# Designing a minibinder for an Aha1-like domain

The target is an Activator of Hsp90 ATPase homologue 1/2-like C-terminal domain-containing protein from Bacteroidota.

Target sequence: MKTHDFTCSITADVTAEEAVSAIGQVDQWWAKTFEGSAQNLNDVFTVRFGTTYVTFRVSEMVPGTRVVWDVTDSHLPWQKNITEWTGTKVIYDILSVDGKTTINFTHEGLRPGVECYKQCEAGWTEHLTESLQKLLNEGVGEPA

Starting binder sequence: DEEEEVTEEARLLFYLMLLRGERIREKIENGEADDEEREIYRRVFRNPMAIYAMMEAFMRALRQQ

Structure prediction before any mutation:
């Protein structure tokens, strides 16, 4: 039996293009300390929470369809594997049906057995279903 | 030395905070958590970096004595 990468899906009354735009507004739904840009292919950005940080490159940007962030650097202090997110990918697959858009989120490389899985899985689930969902529905997220 | 002991203490505190959050998560799943426990859980697991941010704030407070 194989373990699977973390996945989570949210659905909102927005266009696929609006969903891609919202995803790129990282400082509006995820991290107040946001350096760089997540708007275009090959953009590089870093999110920070004190000494904790993750740096990404936008490796795929297909309008209204797909956004991929490669994790190029990470620092998760106090655990044993402090660079654990480096080399993983965050994937947004976007589908619009009947006026509703679903974002199918995958964190490729985040599987049961990875040191941070329990807190990262729970945290992604809460944040996507609360903050990103709220940004999509109301135009105002809850970045940390 | 003192910096090394603080680092090891910090790692212990991090794992204790994580363990507490995981135990509360189990209580939530079993319908046994009270309101205070639900609030702690939300703060620990609000986003994928919440526990690290909480730990950072705690360490900052300790360094200010």
């Amino acid at each position: 039996m194989k373990t699977h990468d973390f996945t989570c899906s949210i659905t909102a009354d927005v266009t696929a293009e609006e969903a891609v735009s919202a995803i790129g507004q990282v400082d509006q739904w995820w991290a107040k300390t946001f350096e760089g840009s997540a708007q275009n292919l090959n953009d590089v950005f870093t999110v920070r929470f004190g000494t904790t940080y993750v740096t990404f490159r936008v490796s795929e940007m297909v309008p209204g369809t797909r956004v991929v962030w490669d994790v190029t650097d990470s620092h998760l202090p106090w655990q044993k594997n402090i660079t654990e997110w480096t080399g993983t990918k965050v994937i947004y697959d976007i589908l619009s049906v009947d006026g509703k858009t679903t974002i199918n989120f995958t964190h490729e490389g985040l599987r049961p057995g990875v040191e941070c899985y329990k807190q990262c899985e729970a945290g992604w689930t809460e944040h996507l279903t609360e903050s990103l969902q709220k940004l999509l529905n109301e135009g105002v997220g809850e970045p940390a | 030395d003192e910096e090394e002991e603080v680092t090891e203490e910090a790692r212990l505190l991090f794992y204790l905070m994580l363990l507490r959050g995981e135990r509360i998560r189990e209580k939530i799943e079993n319908g046994e958590a009270d309101d205070e426990e639900r609030e702690i859980y939300r703060r620990v697991f609000r986003n994928p970096m919440a526990i690290y941010a909480m730990m950072e704030a705690f360490m900052r407070a300790l360094r200010q004595q």

Every structure and every effect on binding described here comes from computation, not experiment.

## The target's Trp78 loop and the helices beside it

Design 1. Would R11W with L18G strengthen the starting binder's grip on the target?

Prediction: No, it weakens the grip greatly, and no reliable pose emerges. In the starting binder's first helix, Arg11 rests on target Trp78 and Leu18 on target Gln119. Glycine removes a packing side chain and favors helices poorly, which may contribute. The starting binder remains the working design.

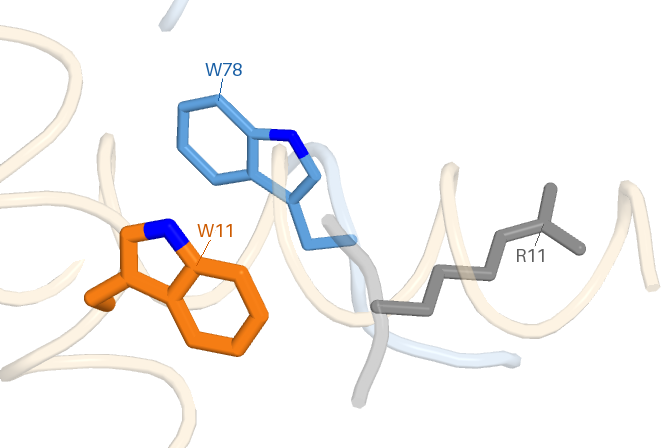
R11W beside target Trp78, with the old side chain gray, the new one orange and target residues blue. Dashes in these pictures mark polar contacts in a single prediction; the text follows the consensus of the predictions, so the two can differ.

Design 2. True or false: the F45Y, R46Y, N47Y variant binds less tightly than the working design.

Prediction: True, far less tightly, and its placement is uncertain. Where the binder's second helix ends, Phe45 packs on target Gln119 and Ala122, and Asn47 on target His127. Binder Arg46 hydrogen-bonds to that histidine through its backbone and forms a salt bridge with target Glu142. Tyrosine cannot supply the charge, and three tyrosines may crowd the turn.

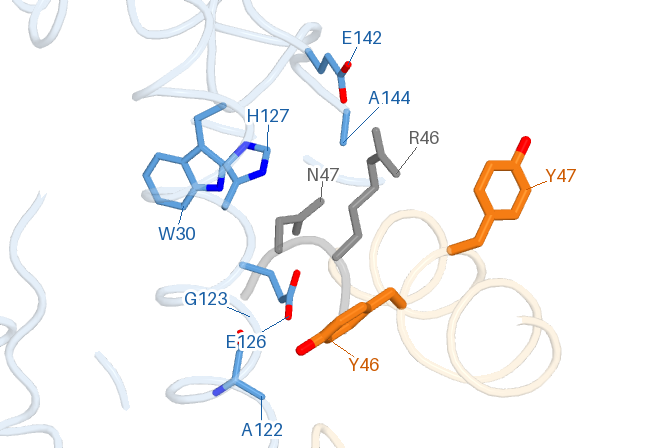
R46Y and N47Y near target Glu126, His127 and Glu142.

Design 3. Does the L16V, M49P variant bind more tightly than the working design?

Prediction: No; binding is much weaker, with no dependable pose. Binder Leu16 has no steady target contact, but Met49, early in the third helix, lies against target Phe49, Leu76 and Trp85. Proline is probably too short to reach across this hydrophobic patch.

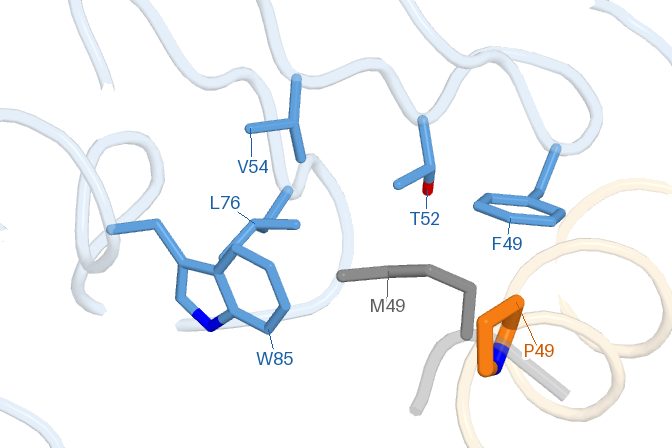
M49P beside target Phe49, Leu76 and Trp85.

Design 4. Would R25W, P48G and E56M together tighten the grip?

Prediction: No, they loosen it sharply and leave the pose unresolved. Binder Arg25 pairs with target Glu121, Pro48 nestles against target Trp30, Trp85, Gly123 and Trp124, and Glu56 hydrogen-bonds to target Thr51. The changes remove a positive charge, a rigid ring and a strong hydrogen-bond acceptor, so any could be responsible.

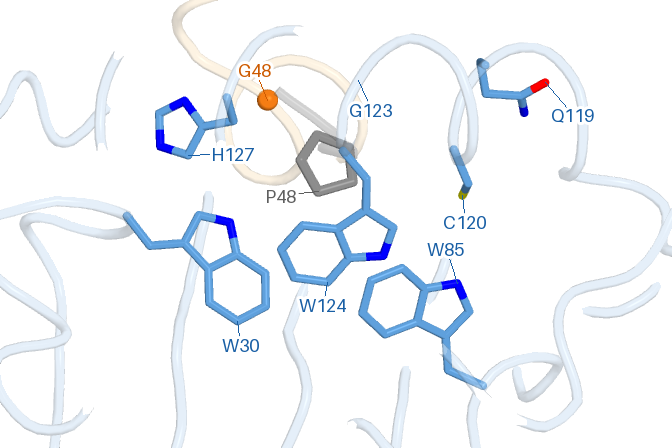
P48G among target Trp30, Trp85, Gly123 and Trp124.

Design 5. True or false: the Y15R, F45L variant binds less tightly than the working design.

Prediction: True, it binds less tightly. Binder Tyr15 hydrogen-bonds to target Glu115 and the backbone of target Lys80. Arginine instead brings positive charge near that lysine, probably causing repulsion. Binder Leu45 only grazes target Gln119, Gly123 and Glu126. The binder gains contacts with target Pro77 and Trp78, but its Arg25 loses the salt bridge to target Glu121.

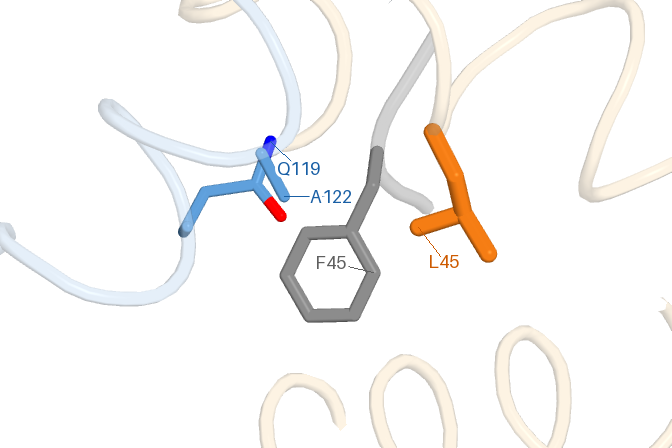
F45L beside target Gln119 and Ala122.

Design 6. Does the R11L, M49E variant bind more tightly than the working design?

Prediction: No; binding is far weaker, and the model finds no convincing complex. Leucine shortens the binder side chain lying on target Trp78. Glutamate puts a charge where binder Met49 meets target Phe49, Leu76 and Trp85, and stripping water from it there would likely be costly.

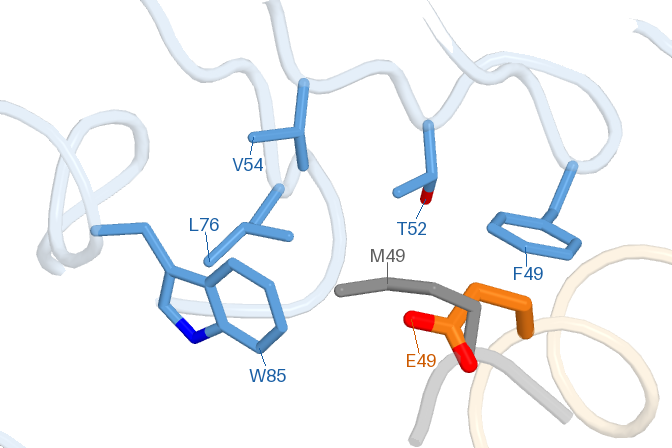
M49E beside target Phe49, Leu76 and Trp85.

Design 7. Would Y15W, Y52V and A53P together strengthen the grip?

Prediction: No, the grip weakens greatly and the pose is doubtful. Binder Tyr52 packs on target Thr52, Leu76 and Trp78 and hydrogen-bonds to target Gln79 and Gln119, a span valine cannot match. Tryptophan lacks the hydroxyl of binder Tyr15, and proline may kink the third helix where Ala53 meets target Phe49.

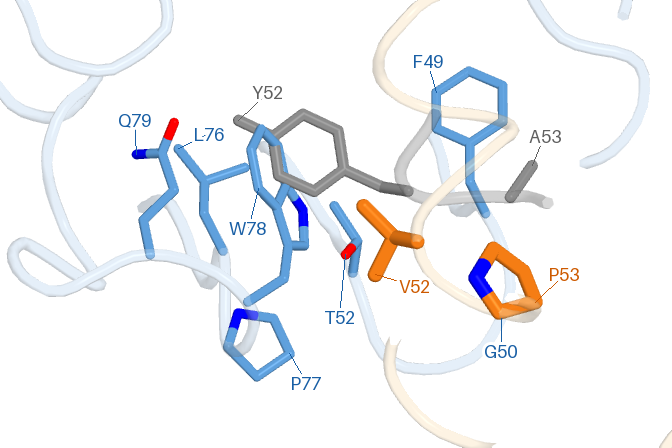
Y52V and A53P near target Phe49, Leu76, Trp78 and Gln79.

## The target's helical face around Glu126 and His127

Design 8. True or false: the E22K, Y41K variant binds less tightly than the working design.

Prediction: True, much less tightly, with no trustworthy pose. Binder Glu22 only brushes target Lys118, as Tyr41 does target Ala122 and Glu126. Lysine at binder position 22 might repel target Lys118, but such light contacts hardly explain so large a loss.

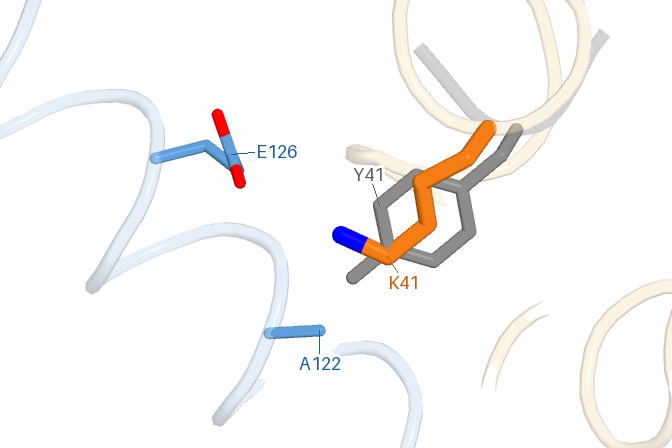
Y41K beside target Ala122 and Glu126.

Design 9. Does the F45R, R46N variant bind more tightly than the working design?

Prediction: No; binding falls steeply and the arrangement is unclear. Arginine replaces the binder ring that packs on target Gln119 and Ala122, while neutral Asn46 cannot keep the salt bridge to target Glu142. Moving the charge one position along apparently does not compensate.

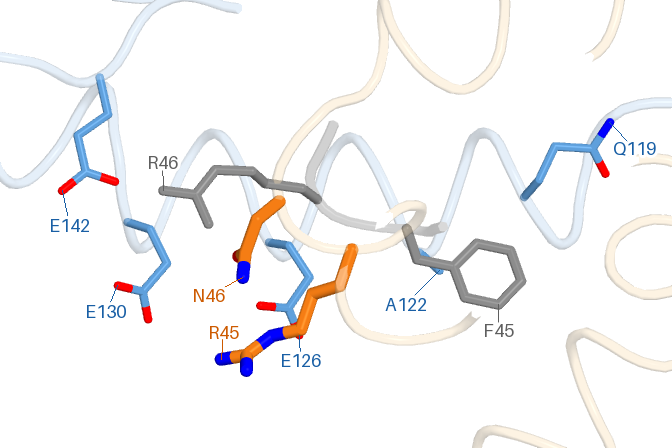
F45R and R46N near target Gln119, Ala122 and Glu142.

Design 10. Would R11F, Y41R and F45G together improve the grip?

Prediction: No, it becomes far weaker, without a credible pose. The changes alter the binder's contact with target Trp78, add charge near target Glu126 and remove the side chain facing target Gln119. Glycine may also loosen the binder's second helix.

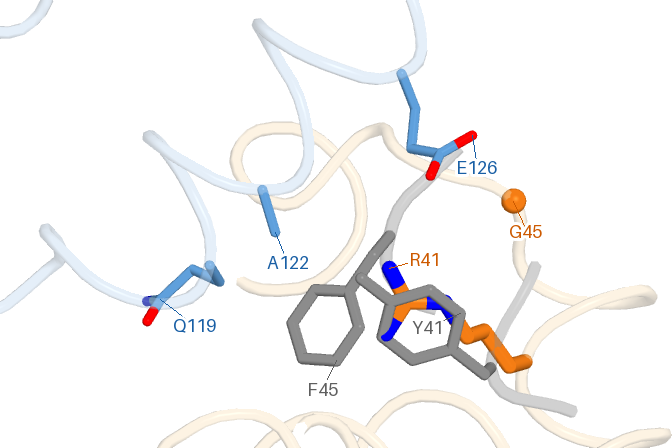
F45G and Y41R near target Gln119, Ala122 and Glu126.

Design 11. True or false: the N47Y, E56F variant binds less tightly than the working design.

Prediction: True, by a wide margin, and its position is uncertain. Tyrosine adds bulk to the binder loop beside target His127. Phenylalanine cannot reproduce the hydrogen bond from binder Glu56 to target Thr51. Either may matter.

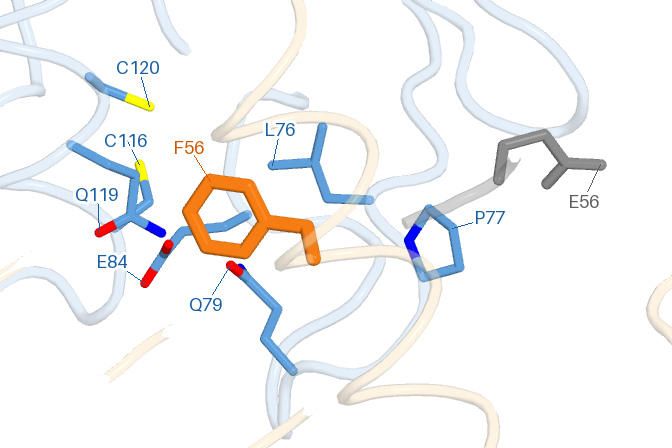
E56F with target Leu76, Pro77, Gln79 and Gln119.

Design 12. Does the R11V, R46K, N47H variant bind more tightly than the working design?

Prediction: No; binding is much weaker, with no reliable pose. Binder Lys46 retains the charge that pairs with target Glu142, but has less reach and fewer hydrogen-bond donors than arginine. The binder's contacts with target Trp78 and His127 are altered too, so lysine is not tested alone.

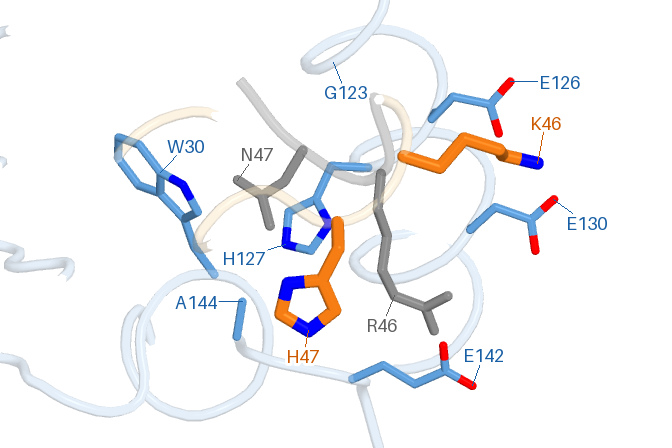
N47H and R46K near target Glu126, His127 and Glu142.

Design 13. Would R11V with N47Y strengthen the grip?

Prediction: No, it weakens it severely, and the pose is again unsettled. Binder Arg46 is intact this time, so changing it is not necessary for such a loss. Valine may cover target Trp78 poorly, or tyrosine may fit badly beside target His127.

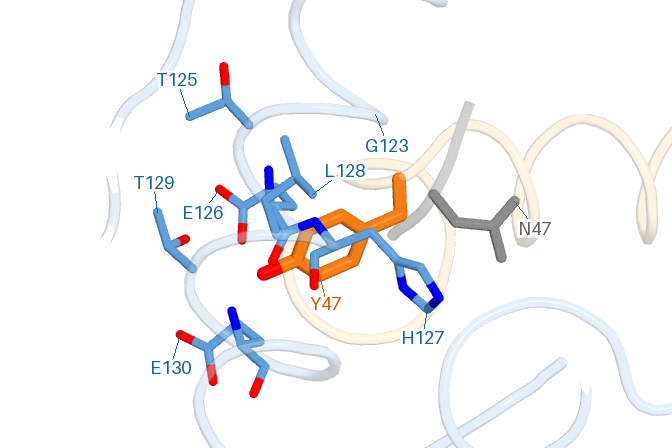
N47Y near target Gly123, Glu126 and His127.

## The target's C-terminal tail and the patch around its Phe49

Design 14. True or false: the F45L, A50Q variant binds less tightly than the working design.

Prediction: False; it binds far more tightly and becomes the working design. Binder Gln50 reaches target Ala144, where alanine had no steady contact, while Leu45 gives up the packing on target Gln119 and Ala122.

The binder shifts. Its Arg42 now forms a salt bridge with target Glu142, and its Arg46 packs on target Glu126 and hydrogen-bonds to the backbone of target Glu142. Binder Tyr15 loses both hydrogen bonds. A better hold on the target's tail plausibly outweighs the losses. Since F45L also appears in the weaker design 5, it does not guarantee a gain, and neither change is tested alone.

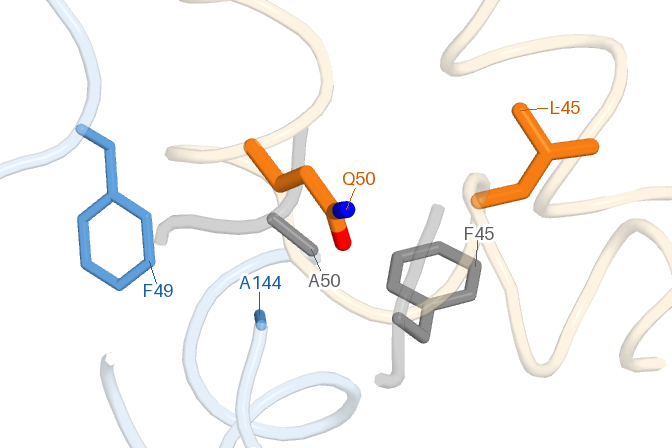
F45L and A50Q with target Phe49 and Ala144, the old binder laid onto the new pose.

Design 15. Does adding R25K, Q50Y and A53I make the new working design bind more tightly?

Prediction: No; binding is far weaker. The pose moves, with binder Lys25 pairing with target Glu126 instead of Glu121, and Tyr50 lying on target Gln119 instead of Ala144. Binder Ile53 still meets target Phe49, but Arg11 and Phe14 come away from target Trp78. The larger third-helix side chains may force this rearrangement.

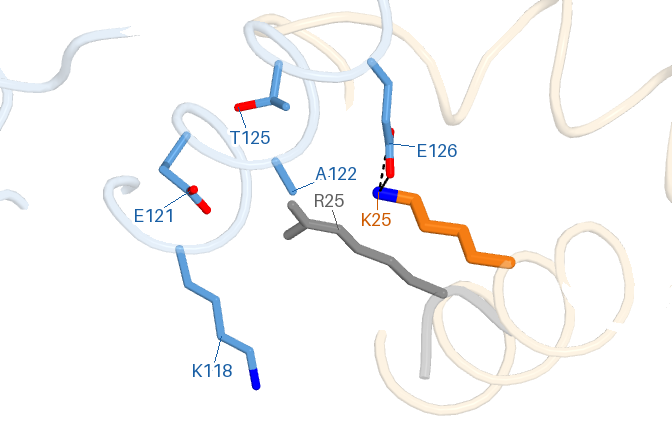
R25K near target Glu121, Ala122 and Glu126.

Design 16. Would R42H with N47L strengthen the working design's grip?

Prediction: No, it weakens it greatly, leaving no dependable pose. Histidine, mostly neutral, is a poor substitute in the salt bridge from binder Arg42 to target Glu142. Binder Asn47 now hydrogen-bonds to target His127 and packs on target Ala144. Leucine is similar in size, but its side chain cannot hydrogen-bond.

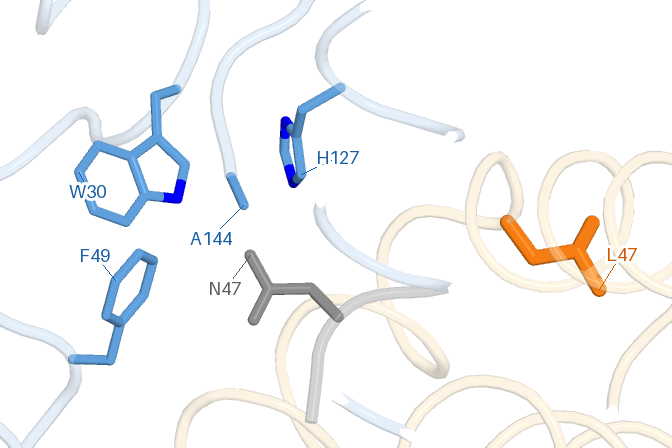
N47L near target His127 and Ala144.

Design 17. True or false: the F14H, D35P, M49F variant binds less tightly than the working design.

Prediction: False; it binds more tightly, and all three changes carry forward. The binder's new Phe49 keeps methionine's contacts with target Phe49, Thr52, Val54, Trp78 and Trp85 and adds target Leu76. Binder His14 packs on target Trp78 as phenylalanine did, and position 35 still has no steady target contact. Binder Arg11 moves its hydrogen bond from the backbone of target Trp78 to that of Pro77. Fuller hydrophobic packing is a plausible cause, though M49F is not isolated.

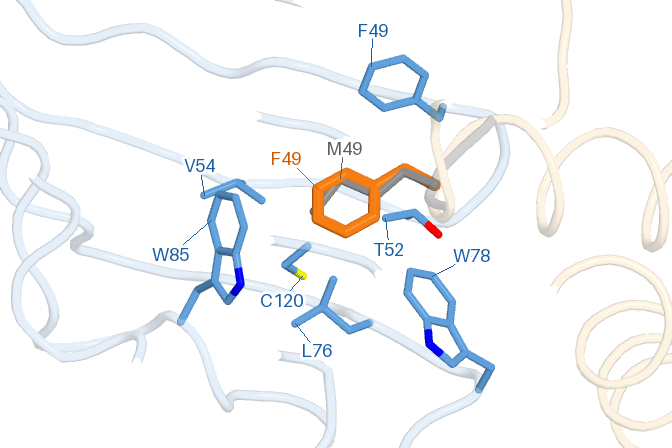
M49F among target Phe49, Val54, Leu76, Trp78 and Trp85.

Design 18. Does the E22D, Y41F, N47S variant bind more tightly than this working design?

Prediction: No; binding is weaker. Binder Asp22 keeps the salt bridge to target Lys118 but loses glutamate's packing there, and Phe41 still rests on target Glu126. Binder Ser47 loses the hydrogen bond to target His127 and only skims target Ala144. Binder Arg46 gains a salt bridge to target Glu126, while Arg25 loses its own to target Glu121. The shorter side chains may simply reach less well.

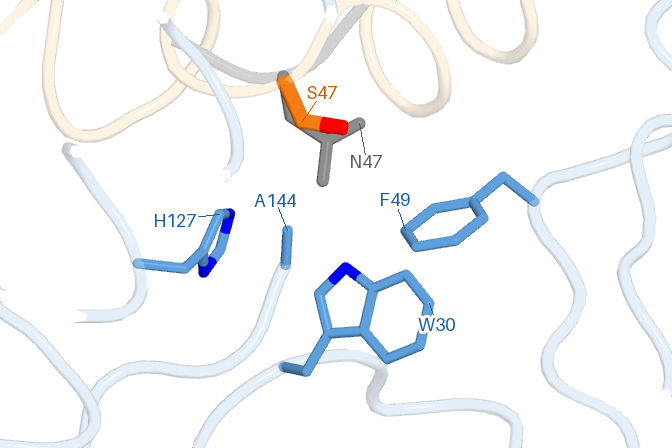
N47S near target Phe49, His127 and Ala144.

## What this target wants

Design 17 is the best overall, carrying F14H, D35P, F45L, M49F and A50Q. It is predicted to bind far more tightly than the starting binder, with a confidently modelled interface.

Final binder sequence: DEEEEVTEEARLLHYLMLLRGERIREKIENGEADPEEREIYRRVLRNPFQIYAMMEAFMRALRQQ

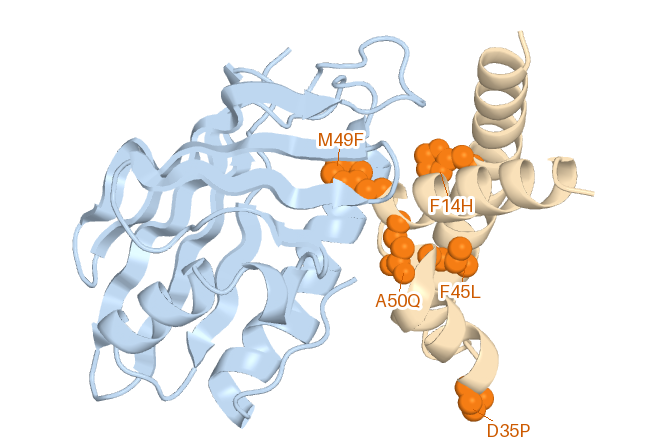
The whole final complex, with the target pale blue, the binder pale orange and side chains that differ from the start as orange spheres.

The predictions favor a large hydrophobic side chain at binder position 49, covering target Phe49, Val54, Leu76, Trp78 and Trp85, with a small Ala53 nearby. Binder Arg11, His14 and Tyr52 lay flat surfaces against target Trp78, while Leu18 and Pro48 pack on target Gln119.

Around this core, the favored pattern is polar. Binder Glu22 pairs with target Lys118, Arg25 with target Glu121, and Glu56 with target Thr51. Binder Arg42 and Arg46 hold target Glu142, Asn47 hydrogen-bonds to target His127, and Gln50 reaches target Ala144. Binder position 45 needs no direct contact in this pose.

The predictions argue against proline or negative charge at binder position 49, positive charge facing target Lys80 or Lys118, and replacing binder Arg11, Arg46 or Asn47. Because every design combines changes, each of these single-position preferences remains an inference.